Antibody Fv variants against a homeodomain-like domain

The target is a homeodomain-like domain: MSNPKHDWYGHAVKQVKKYPDKLIAENTAQSALWMYAINKAIKQTEGMDNGEDRMKAVQLVYFEDRYTIAGAADKLGYAEMTIRRWLSAFANLAGEYAGY

Starting Fv, each chain numbered sequentially: VH: QVQLQQSDAELVKPGASVKISCKASGYTLTVDWIHWAKQKPEQGLEWIGYIILISGITKYNEKFKGKATLTADKSSSTAYMQLNSLTSEDSAVYFCKREAGAHWGQGTTLTVSS VL: DIQMTQSPASLSVSVGETVTITCRASENINNDLAWYQQKQGKSPQLLVYAAKNLKDGVPSRFSGSGSGTQYSLKINSLQSEDFGSYYCQHDYFFTWTFGGGTRLEIK

The two are predicted to dock like this:
Amino acid sequence: MSNPKHDWYGHAVKQVKKYPDKLIAENTAQSALWMYAINKAIKQTEGMDNGEDRMKAVQLVYFEDRYTIAGAADKLGYAEMTIRRWLSAFANLAGEYAGY
Amino acid sequence: QVQLQQSDAELVKPGASVKISCKASGYTLTVDWIHWAKQKPEQGLEWIGYIILISGITKYNEKFKGKATLTADKSSSTAYMQLNSLTSEDSAVYFCKREAGAHWGQGTTLTVSS
Amino acid sequence: DIQMTQSPASLSVSVGETVTITCRASENINNDLAWYQQKQGKSPQLLVYAAKNLKDGVPSRFSGSGSGTQYSLKINSLQSEDFGSYYCQHDYFFTWTFGGGTRLEIK
């Protein structure tokens, strides 16, 4: 049984998928906080083991919002579970930086 | 790895303008934010501002408004900084840097001399 | 504007010594602080991000610590290749301020 996700996780994923253009267009204090939080999550993720590939997954699935997890896994040469873990870790980091 | 390649050193006269480039190569995020910083000889770093490559949105340090103009060409992943009305106070090394990650450009030395 | 006060401005030390460099921010910057090393004629190189996270490939003799407004970079057992300049930097809410720098010279 997998560990439950935070109750704000779905909200964080939604915000990450808006980055950056939709968040800029919203032009609110909250959308600015999310842009800041996501930039911090990017910076931290690039410093991790496999940081470049982690960020490629985030870009393909979240920022471009064109690829399924399976599609990104195939394109990057990783197991789907690996891509899923990396995406979950990123959304969690973004939410934490946004104050959750 | 992302590499940031800046244009060559410039030697120019006071009153001229110069345009320094910063080209991102390798794997890059479509949402890259490129910052610029100034470093005078034997001195610290000053933040000039940033540009978001894909959208062209900018923010400037107030000290550099009117001096620096940031632009981008997203098709070539290149950021530009134009410096106007140059004086000897503008002689410095200018760096570009991605907001996210560790990647700095190699620096562009600008010398303003009669 | 958030000011960054870095100290000391310069330091002359021997190989093998332990060095601590400090940065104080005028406001809470929520660990949004990086440490850079810069060799003369070169661009800054990232050592530590988010106050305490060591960049991959940086020797473990470097460490960052602190929170709120007070931050430190520690270099244990200094090596000859560690001389150069060191800078702290915040990137709190899309703006940057650099510390004044610390020149580390080998005695």
């Amino acid at each position: 049984m997998s560990n439950p996700k935070h109750d704000w996780y779905g909200h964080a994923v939604k915000q990450v998928k808006k980055y950056p253009d939709k968040l800029i267009a919203e032009n609110t204090a909250q959308s600015a906080l999310w842009m800041y939080a996501i930039n911090k999550a990017i910076k931290q993720t690039e410093g991790m083991d496999n940081g470049e590939d982690r960020m490629k997954a985030v870009q393909l699935v979240y920022f471009e919002d064109r690829y399924t997890i399976a599609g990104a896994a195939d394109k990057l040469g990783y197991a789907e579970m690996t891509i899923r873990r990396w995406l979950s870790a990123f959304a969690n980091l973004a939410g934490e930086y946004a104050g959750y | 790895q992302v590499q940031l390649q800046q244009s060559d050193a410039e030697l120019v006269k006071p009153g001229a303008s110069v345009k320094i480039s910063c080209k991102a190569s390798g794997y890059t995020l479509t949402v890259d934010w490129i910052h610029w910083a100034k470093q005078k000889p034997e001195q610290g770093l000053e933040w000039i501002g940033y540009i978001i490559l894909i959208s062209g949105i900018t923010k400037y340090n107030e000290k550099f408004k009117g001096k620096a103009t940031l632009t981008a060409d997203k098709s070539s992943s290149t950021a530009y900084m134009q410096l106007n009305s140059l004086t000897s106070e503008d002689s410095a090394v200018y760096f570009c840097k991605r907001e996210a990650g560790a990647h700095w450009g190699q620096g562009t030395t600008l010398t303003v001399s009669s | 504007d958030i000011q960054m006060t870095q100290s000391p401005a310069s330091l002359s030390v021997s190989v093998g010594e332990t060095v601590t460099i400090t940065c104080r921010a005028s406001e809470n910057i929520n660990n949004d602080l990086a440490w850079y090393q810069q060799k003369q004629g070169k661009s800054p190189q990232l050592l530590v991000y988010a106050a305490k996270n060591l960049k991959d490939g940086v020797p473990s003799r470097f460490s960052g610590s602190g929170s709120g407004t007070q931050y430190s970079l520690k270099i244990n057992s200094l090596q000859s290749e560690d001389f150069g300049s060191y800078y702290c930097q915040h990137d709190y809410f899309f703006t940057w301020t650099f510390g004044g720098g610390t020149r580390l010279e080998i005695k």

All structures and binding outcomes here are computer predictions, not measurements.

In step 1, the binder bearing VH p.Tyr27Asn is predicted to stick to the target worse than the running best, here the starting design. The CDR-H1 tyrosine rests against target Glu52 and Lys56, and the variant cannot be placed reliably. The smaller asparagine may supply too little packing in this background, so the tyrosine stays.

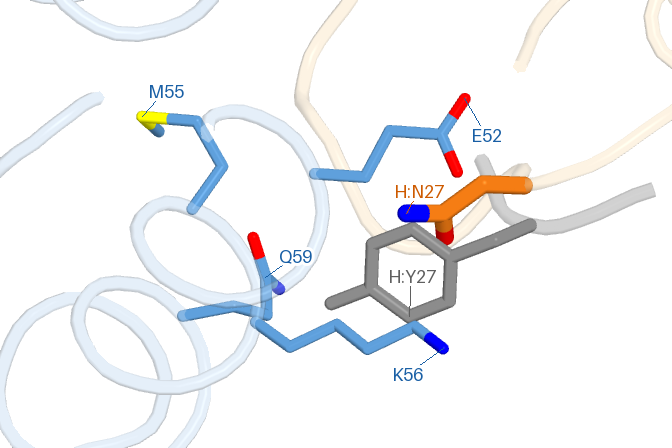
VH p.Tyr27Asn near target Glu52, Met55, Lys56 and Gln59, with the old side chain gray, the new one orange and target residues blue. In every panel, a dashed line is a polar contact in that particular model; a bond that most other predictions lack is treated as absent in the text.

With VL p.Asp32Val + p.Phe94Leu in place, step 2 is predicted to underperform the running best. In CDR-L1, Asp32 hydrogen-bonds to target Tyr36 and pairs with target Lys40, while Phe94 in CDR-L3 lies against target Met35 and Tyr36. The mutations remove a charge and a ring, and either loss could explain why no clear binding mode emerges.

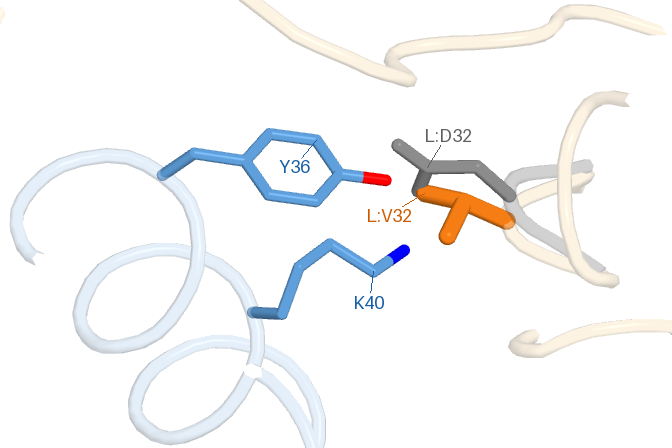
VL p.Asp32Val, overlaid on the earlier pose, with target Tyr36 and Lys40.

In step 3, VH p.Val31Ile + p.Ser55Ala + VL p.Tyr92Arg lowers predicted binding. VH Val31 nestles against target Tyr19, Pro20 and Phe63, VH Ser55 grazes target Asp21, and VL Tyr92 leans on target Tyr36. The variant's placement is uncertain, and crowding at VH 31 cannot be separated from the other changes.

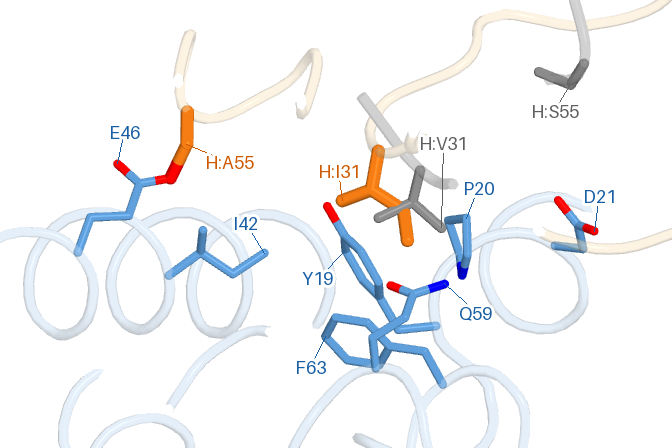
VH p.Val31Ile + p.Ser55Ala near target Tyr19, Pro20, Asp21 and Phe63.

The step 4 binder, bearing VH p.Tyr27Val, is expected to hold the target less well than the running best. Again no dependable pose results. Valine probably cannot reach across target Glu52 and Lys56 as tyrosine does, and its side chain offers them no hydrogen bond.

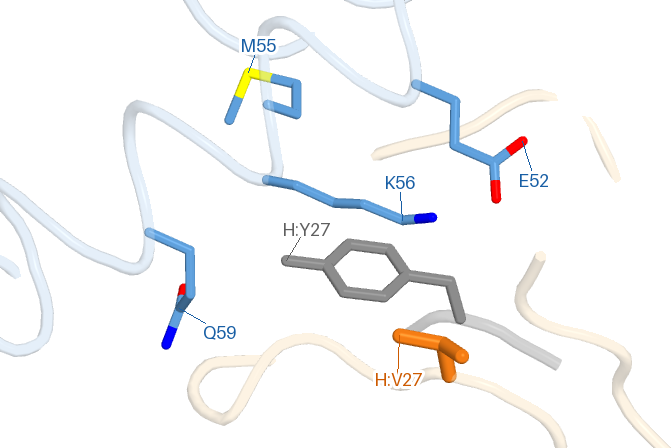
VH p.Tyr27Val near target Glu52, Met55, Lys56 and Gln59.

With VL p.Asp91Leu, step 5 falls short of the running best in the prediction. This CDR-L3 aspartate forms a salt bridge with target Lys43, which leucine cannot replace. The complex becomes ill defined, suggesting that the lysine needs an acidic partner here.

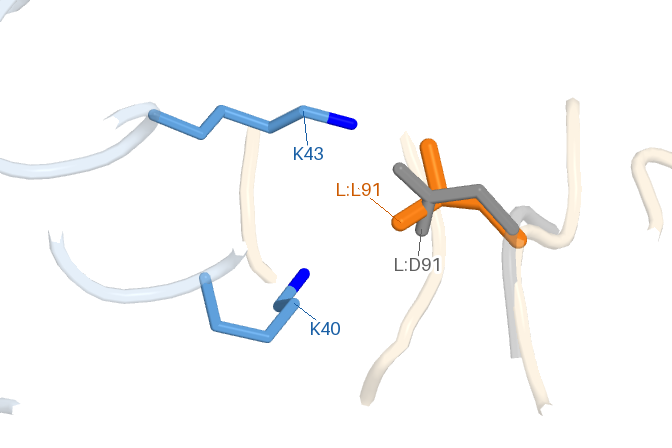
VL p.Asp91Leu, overlaid on the earlier pose, with target Lys40 and Lys43.

In step 6, VH p.Ala102Tyr raises predicted binding greatly and becomes the running best. The CDR-H3 alanine makes no lasting contact, and the tyrosine only brushes target Lys43 and Gly47. Elsewhere, VH Tyr27 gains a hydrogen bond and packing with target Glu46, and VL Phe94 reaches target Asn39. The benefit may therefore be indirect, with the ring helping the loops settle against this helix.

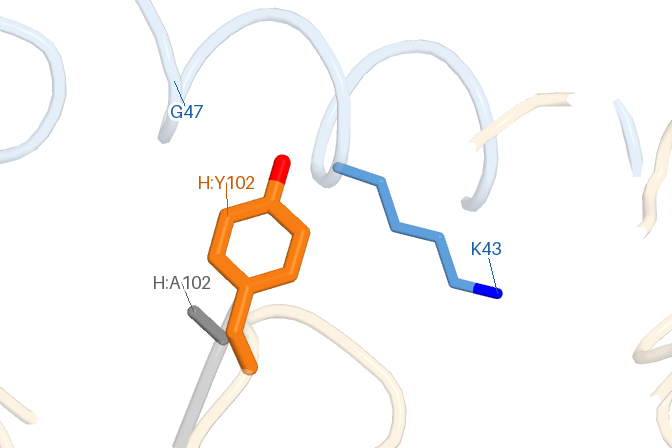
VH p.Ala102Tyr with target Lys43 and Gly47.

The step 7 binder, bearing VH p.Tyr102Ser + VL p.Tyr92His + p.Phe93Leu, is predicted to stick far worse than the running best. It gives up the newly acquired tyrosine and alters the CDR-L3 rings that cover target Tyr36 and, through VL Phe93, target Ala32 and Leu33. Reduced aromatic surface plausibly explains the unresolved pose, though no mutation is isolated.

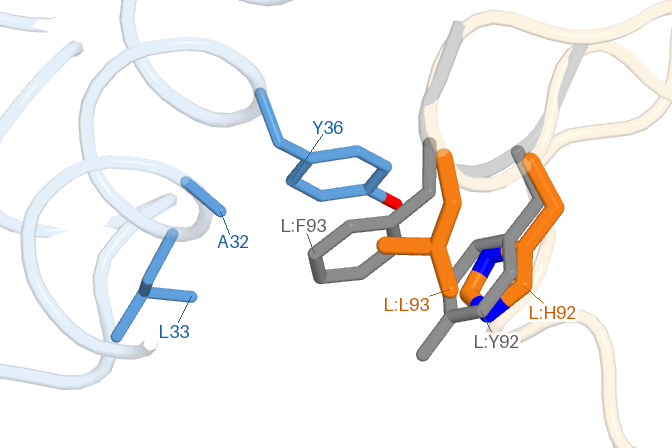
VL p.Tyr92His + p.Phe93Leu with target Ala32, Leu33 and Tyr36.

With VH p.Tyr27Leu + p.Arg98Thr + p.Ala100Val, step 8 is modelled as underperforming the running best. Leu27 and Thr98 make no persistent contact, so the hydrogen bond and salt bridge to target Glu46 both vanish. VH Gln1 and Thr30 also let go of target Glu52 and Gln59. In CDR-H3, Val100 fits against target Asn39, Ile42 and Lys43 more closely than alanine, and VL Asn30 gains a backbone hydrogen bond to target Lys40, but these gains apparently do not compensate.

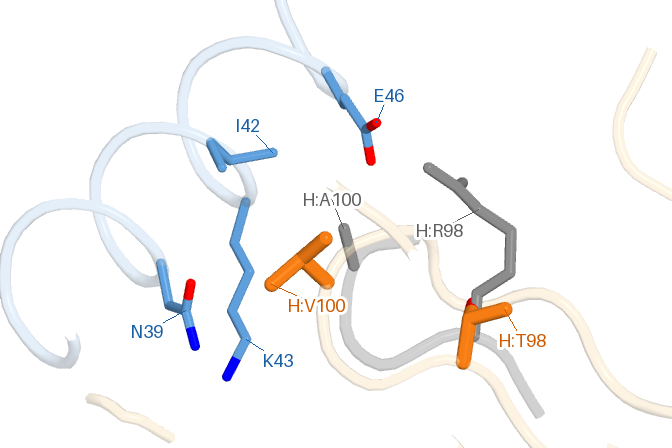
VH p.Arg98Thr + p.Ala100Val with target Asn39, Ile42, Lys43 and Glu46.

In step 9, VH p.Arg98Val sharply lowers predicted binding and leaves the docking uncertain. Valine has neither the length nor the charge to pair with target Glu46. As a lone mutation, it points to this CDR-H3 salt bridge as an anchor.

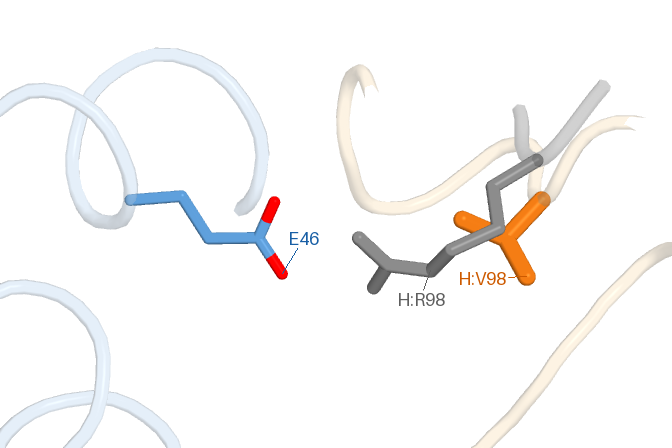
VH p.Arg98Val with target Glu46.

The step 10 binder, bearing VH p.Val31Asn + VL p.Tyr92Ser + p.Phe93Tyr, is expected to stick much more weakly than the running best. A polar amide replaces the valine facing target Tyr19, Pro20 and Phe63, while the cover over target Tyr36 loses a ring and gains a hydroxyl on its neighbour. No convincing complex forms, perhaps because these patches prefer nonpolar packing.

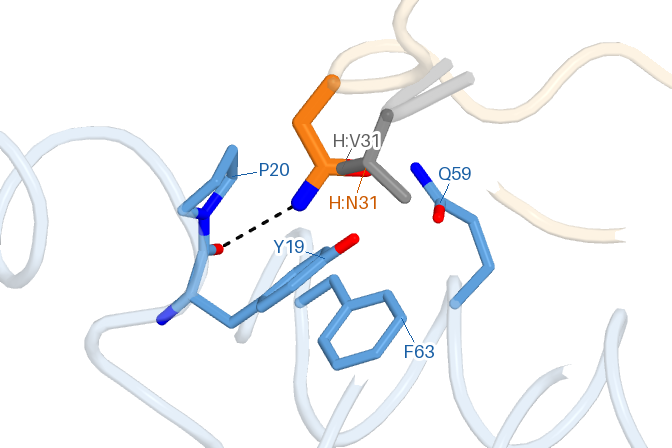
VH p.Val31Asn near target Tyr19, Pro20, Gln59 and Phe63.

With VH p.Thr30Ile, step 11 is predicted to outperform the running best and replaces it. This CDR-H1 position loses its side-chain hydrogen bond to target Gln59 but keeps the backbone one, and its packing extends from Gln59 to target Glu64. Covering more of the helix seems to be worth more than the hydroxyl.

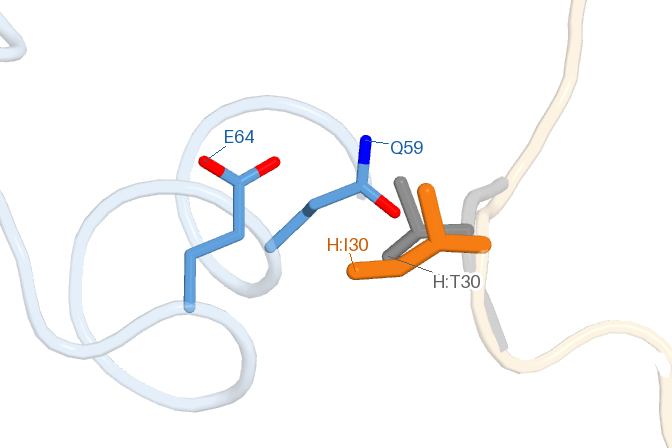
VH p.Thr30Ile with target Gln59 and Glu64.

In step 12, VH p.Glu99Asp + VL p.Trp96Ile raises predicted binding, and both mutations are carried forward. The shorter CDR-H3 acid keeps the hydrogen bond to target Asn39 and the salt bridge to target Lys43, with less packing. Neither residue at VL 96, in CDR-L3, steadily touches the target. New hydrogen bonds link VL Asn30 to target Tyr36 and Lys40, and VL Tyr49 to the backbone of target Gly47. VL may be seated better, though this step cannot say which mutation is responsible.

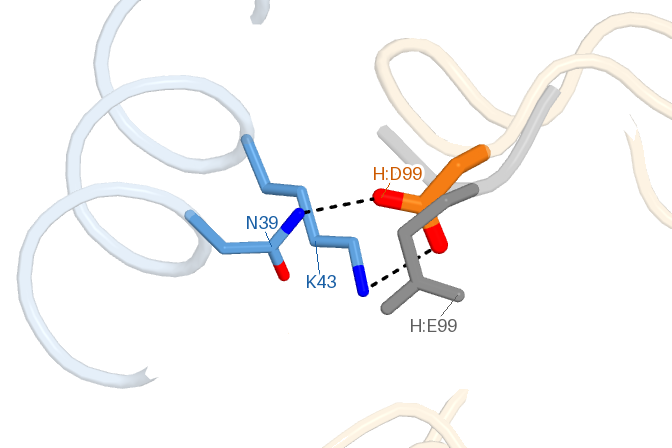
VH p.Glu99Asp with target Asn39 and Lys43.

The step 13 binder, bearing VH p.Ile57Thr + p.Arg98Phe + p.Asp99Glu, is predicted to stick far worse than the running best. The mutations shrink the CDR-H2 side chain lying on target Ile24, remove the charge facing target Glu46 and lengthen the acid at target Lys43. The pose is indeterminate. Losing the arginine could suffice, judging by step 9, but the others may contribute.

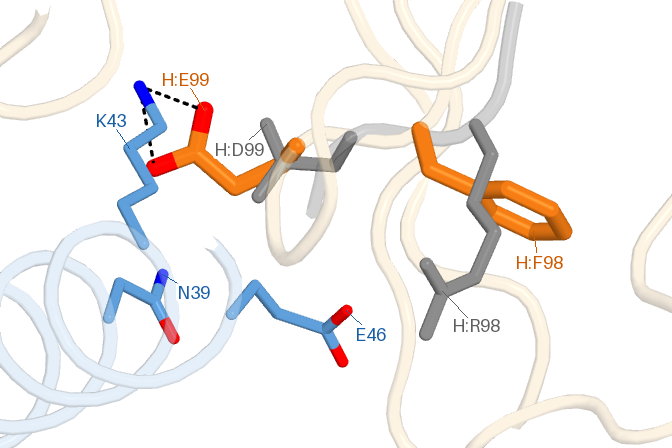
VH p.Arg98Phe + p.Asp99Glu with target Asn39, Lys43 and Glu46.

With VL p.Thr95Ile, step 14 roughly matches the running best in the prediction and is not adopted. Neither side chain at this CDR-L3 position engages the target consistently. VL Asp32 and Tyr49 lose packing on target Lys40 and Gly47, perhaps offset by relief of a like-charge approach between VL Asp56 and target Asp49.

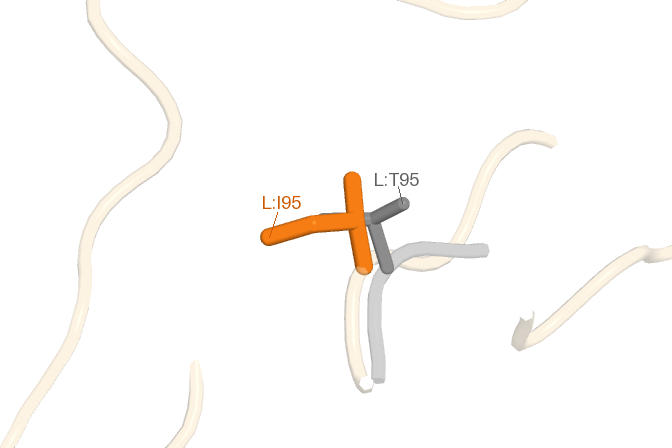
VL p.Thr95Ile, with no target residue close enough to draw.

In step 15, VH p.Ser55Tyr + VL p.Asp32Gln lowers predicted binding steeply, with no trustworthy pose. Glutamine can hydrogen-bond but cannot keep the salt bridge to target Lys40, and tyrosine adds bulk to CDR-H2 beside target Asp21. The result echoes step 2, although VL Asp32 changes in company both times.

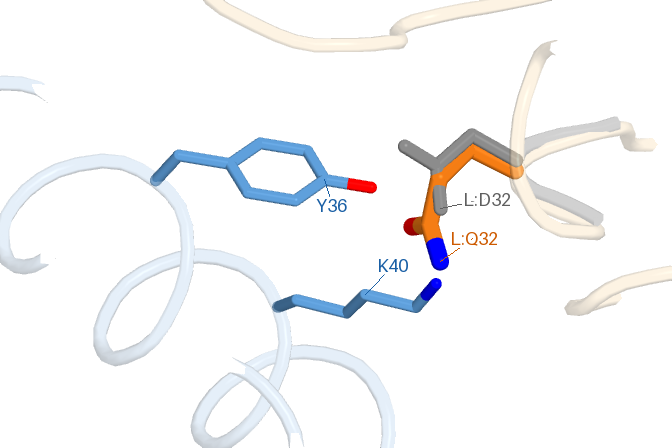
VL p.Asp32Gln, overlaid on the earlier pose, with target Tyr36 and Lys40.

The step 16 binder, bearing VH p.Tyr27Asn + p.Trp33Met + VL p.Ala50Leu, is predicted to stick better than the running best and takes its place. In CDR-L2, VL Leu50 lies along target Lys40, Lys43 and Gln44, where alanine only skims Gln44, and VH Tyr102 now presses on target Lys43. VH Asn27 gives up the tyrosine's contacts with target Glu46 and Met55 but hydrogen-bonds to target Glu52 and Lys56. In CDR-H1, VH Met33 just reaches target Asn39, losing the tryptophan's hydrogen bond to target Tyr19 and its packing on target Met35. Since Asn27 alone fares worse in step 1, either the background changes its value or its companions carry it.

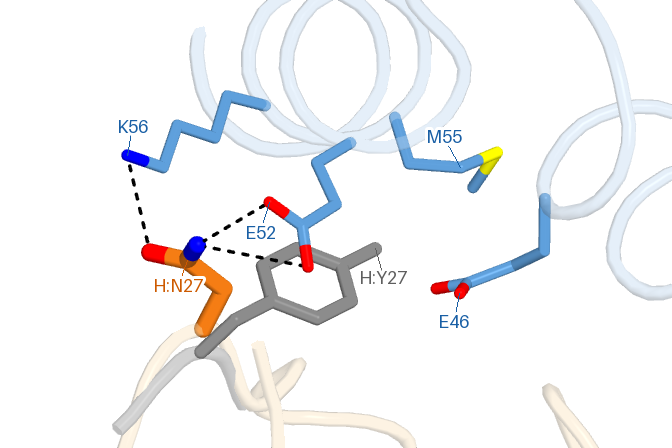
VH p.Tyr27Asn with target Glu46, Glu52, Met55 and Lys56.

With VH p.Asp99Glu, step 17 is predicted to fall far below the running best. Glutamate keeps the salt bridge to target Lys43 but loses the hydrogen bond to target Asn39. VL Asp32 trades target Lys40 for Lys43, and VH Ala100 comes away from target Glu46. Glutamate does reach Asn39 before step 12, so its extra length appears to disturb this particular, remodelled interface.

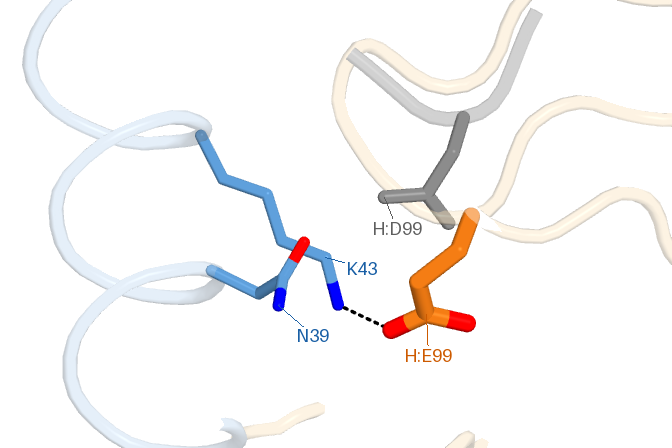
VH p.Asp99Glu with target Asn39 and Lys43.

The overall best is the step 16 design, carrying VH p.Tyr27Asn + p.Thr30Ile + p.Trp33Met + p.Glu99Asp + p.Ala102Tyr and VL p.Ala50Leu + p.Trp96Ile. Its interface is modelled confidently, and its predicted binding is far better than the start's: VH: QVQLQQSDAELVKPGASVKISCKASGNTLIVDMIHWAKQKPEQGLEWIGYIILISGITKYNEKFKGKATLTADKSSSTAYMQLNSLTSEDSAVYFCKRDAGYHWGQGTTLTVSS VL: DIQMTQSPASLSVSVGETVTITCRASENINNDLAWYQQKQGKSPQLLVYLAKNLKDGVPSRFSGSGSGTQYSLKINSLQSEDFGSYYCQHDYFFTITFGGGTRLEIK

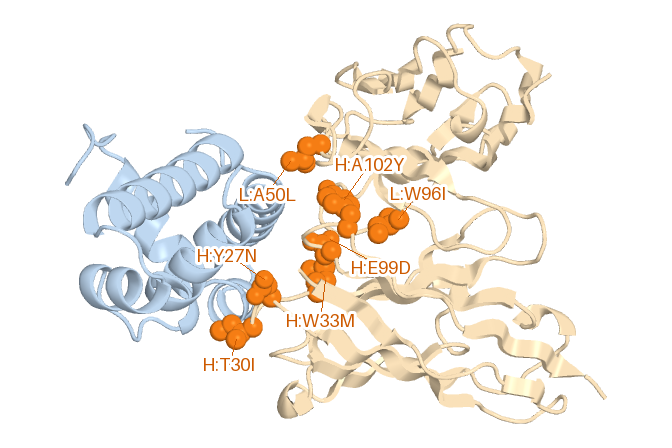
The final complex, target pale blue and binder pale orange, with side chains that differ from the start as orange spheres.

The predictions favor a binder that matches the charges along the target's helical face. Target Glu46 calls for arginine at VH 98, and target Lys43 for aspartates at VL 91 and VH 99, the latter also hydrogen-bonding to target Asn39. Target Lys40 appears to want VL Asp32, though that evidence comes from combined mutations.

Around these pairs, the predictions favor tyrosine at VH 102 and isoleucine at VH 30. Less certainly, they favor aromatics at VL 92 to 94 over target Tyr36, valine at VH 31 against target Tyr19, Pro20 and Phe63, and leucine at VL 50. VH 27 accepts tyrosine or, in the right context, asparagine. The changes to avoid are neutralizing the paired charges, stripping the CDR-L3 rings, putting an aliphatic residue at VH 27 and lengthening VH Asp99 in the final interface.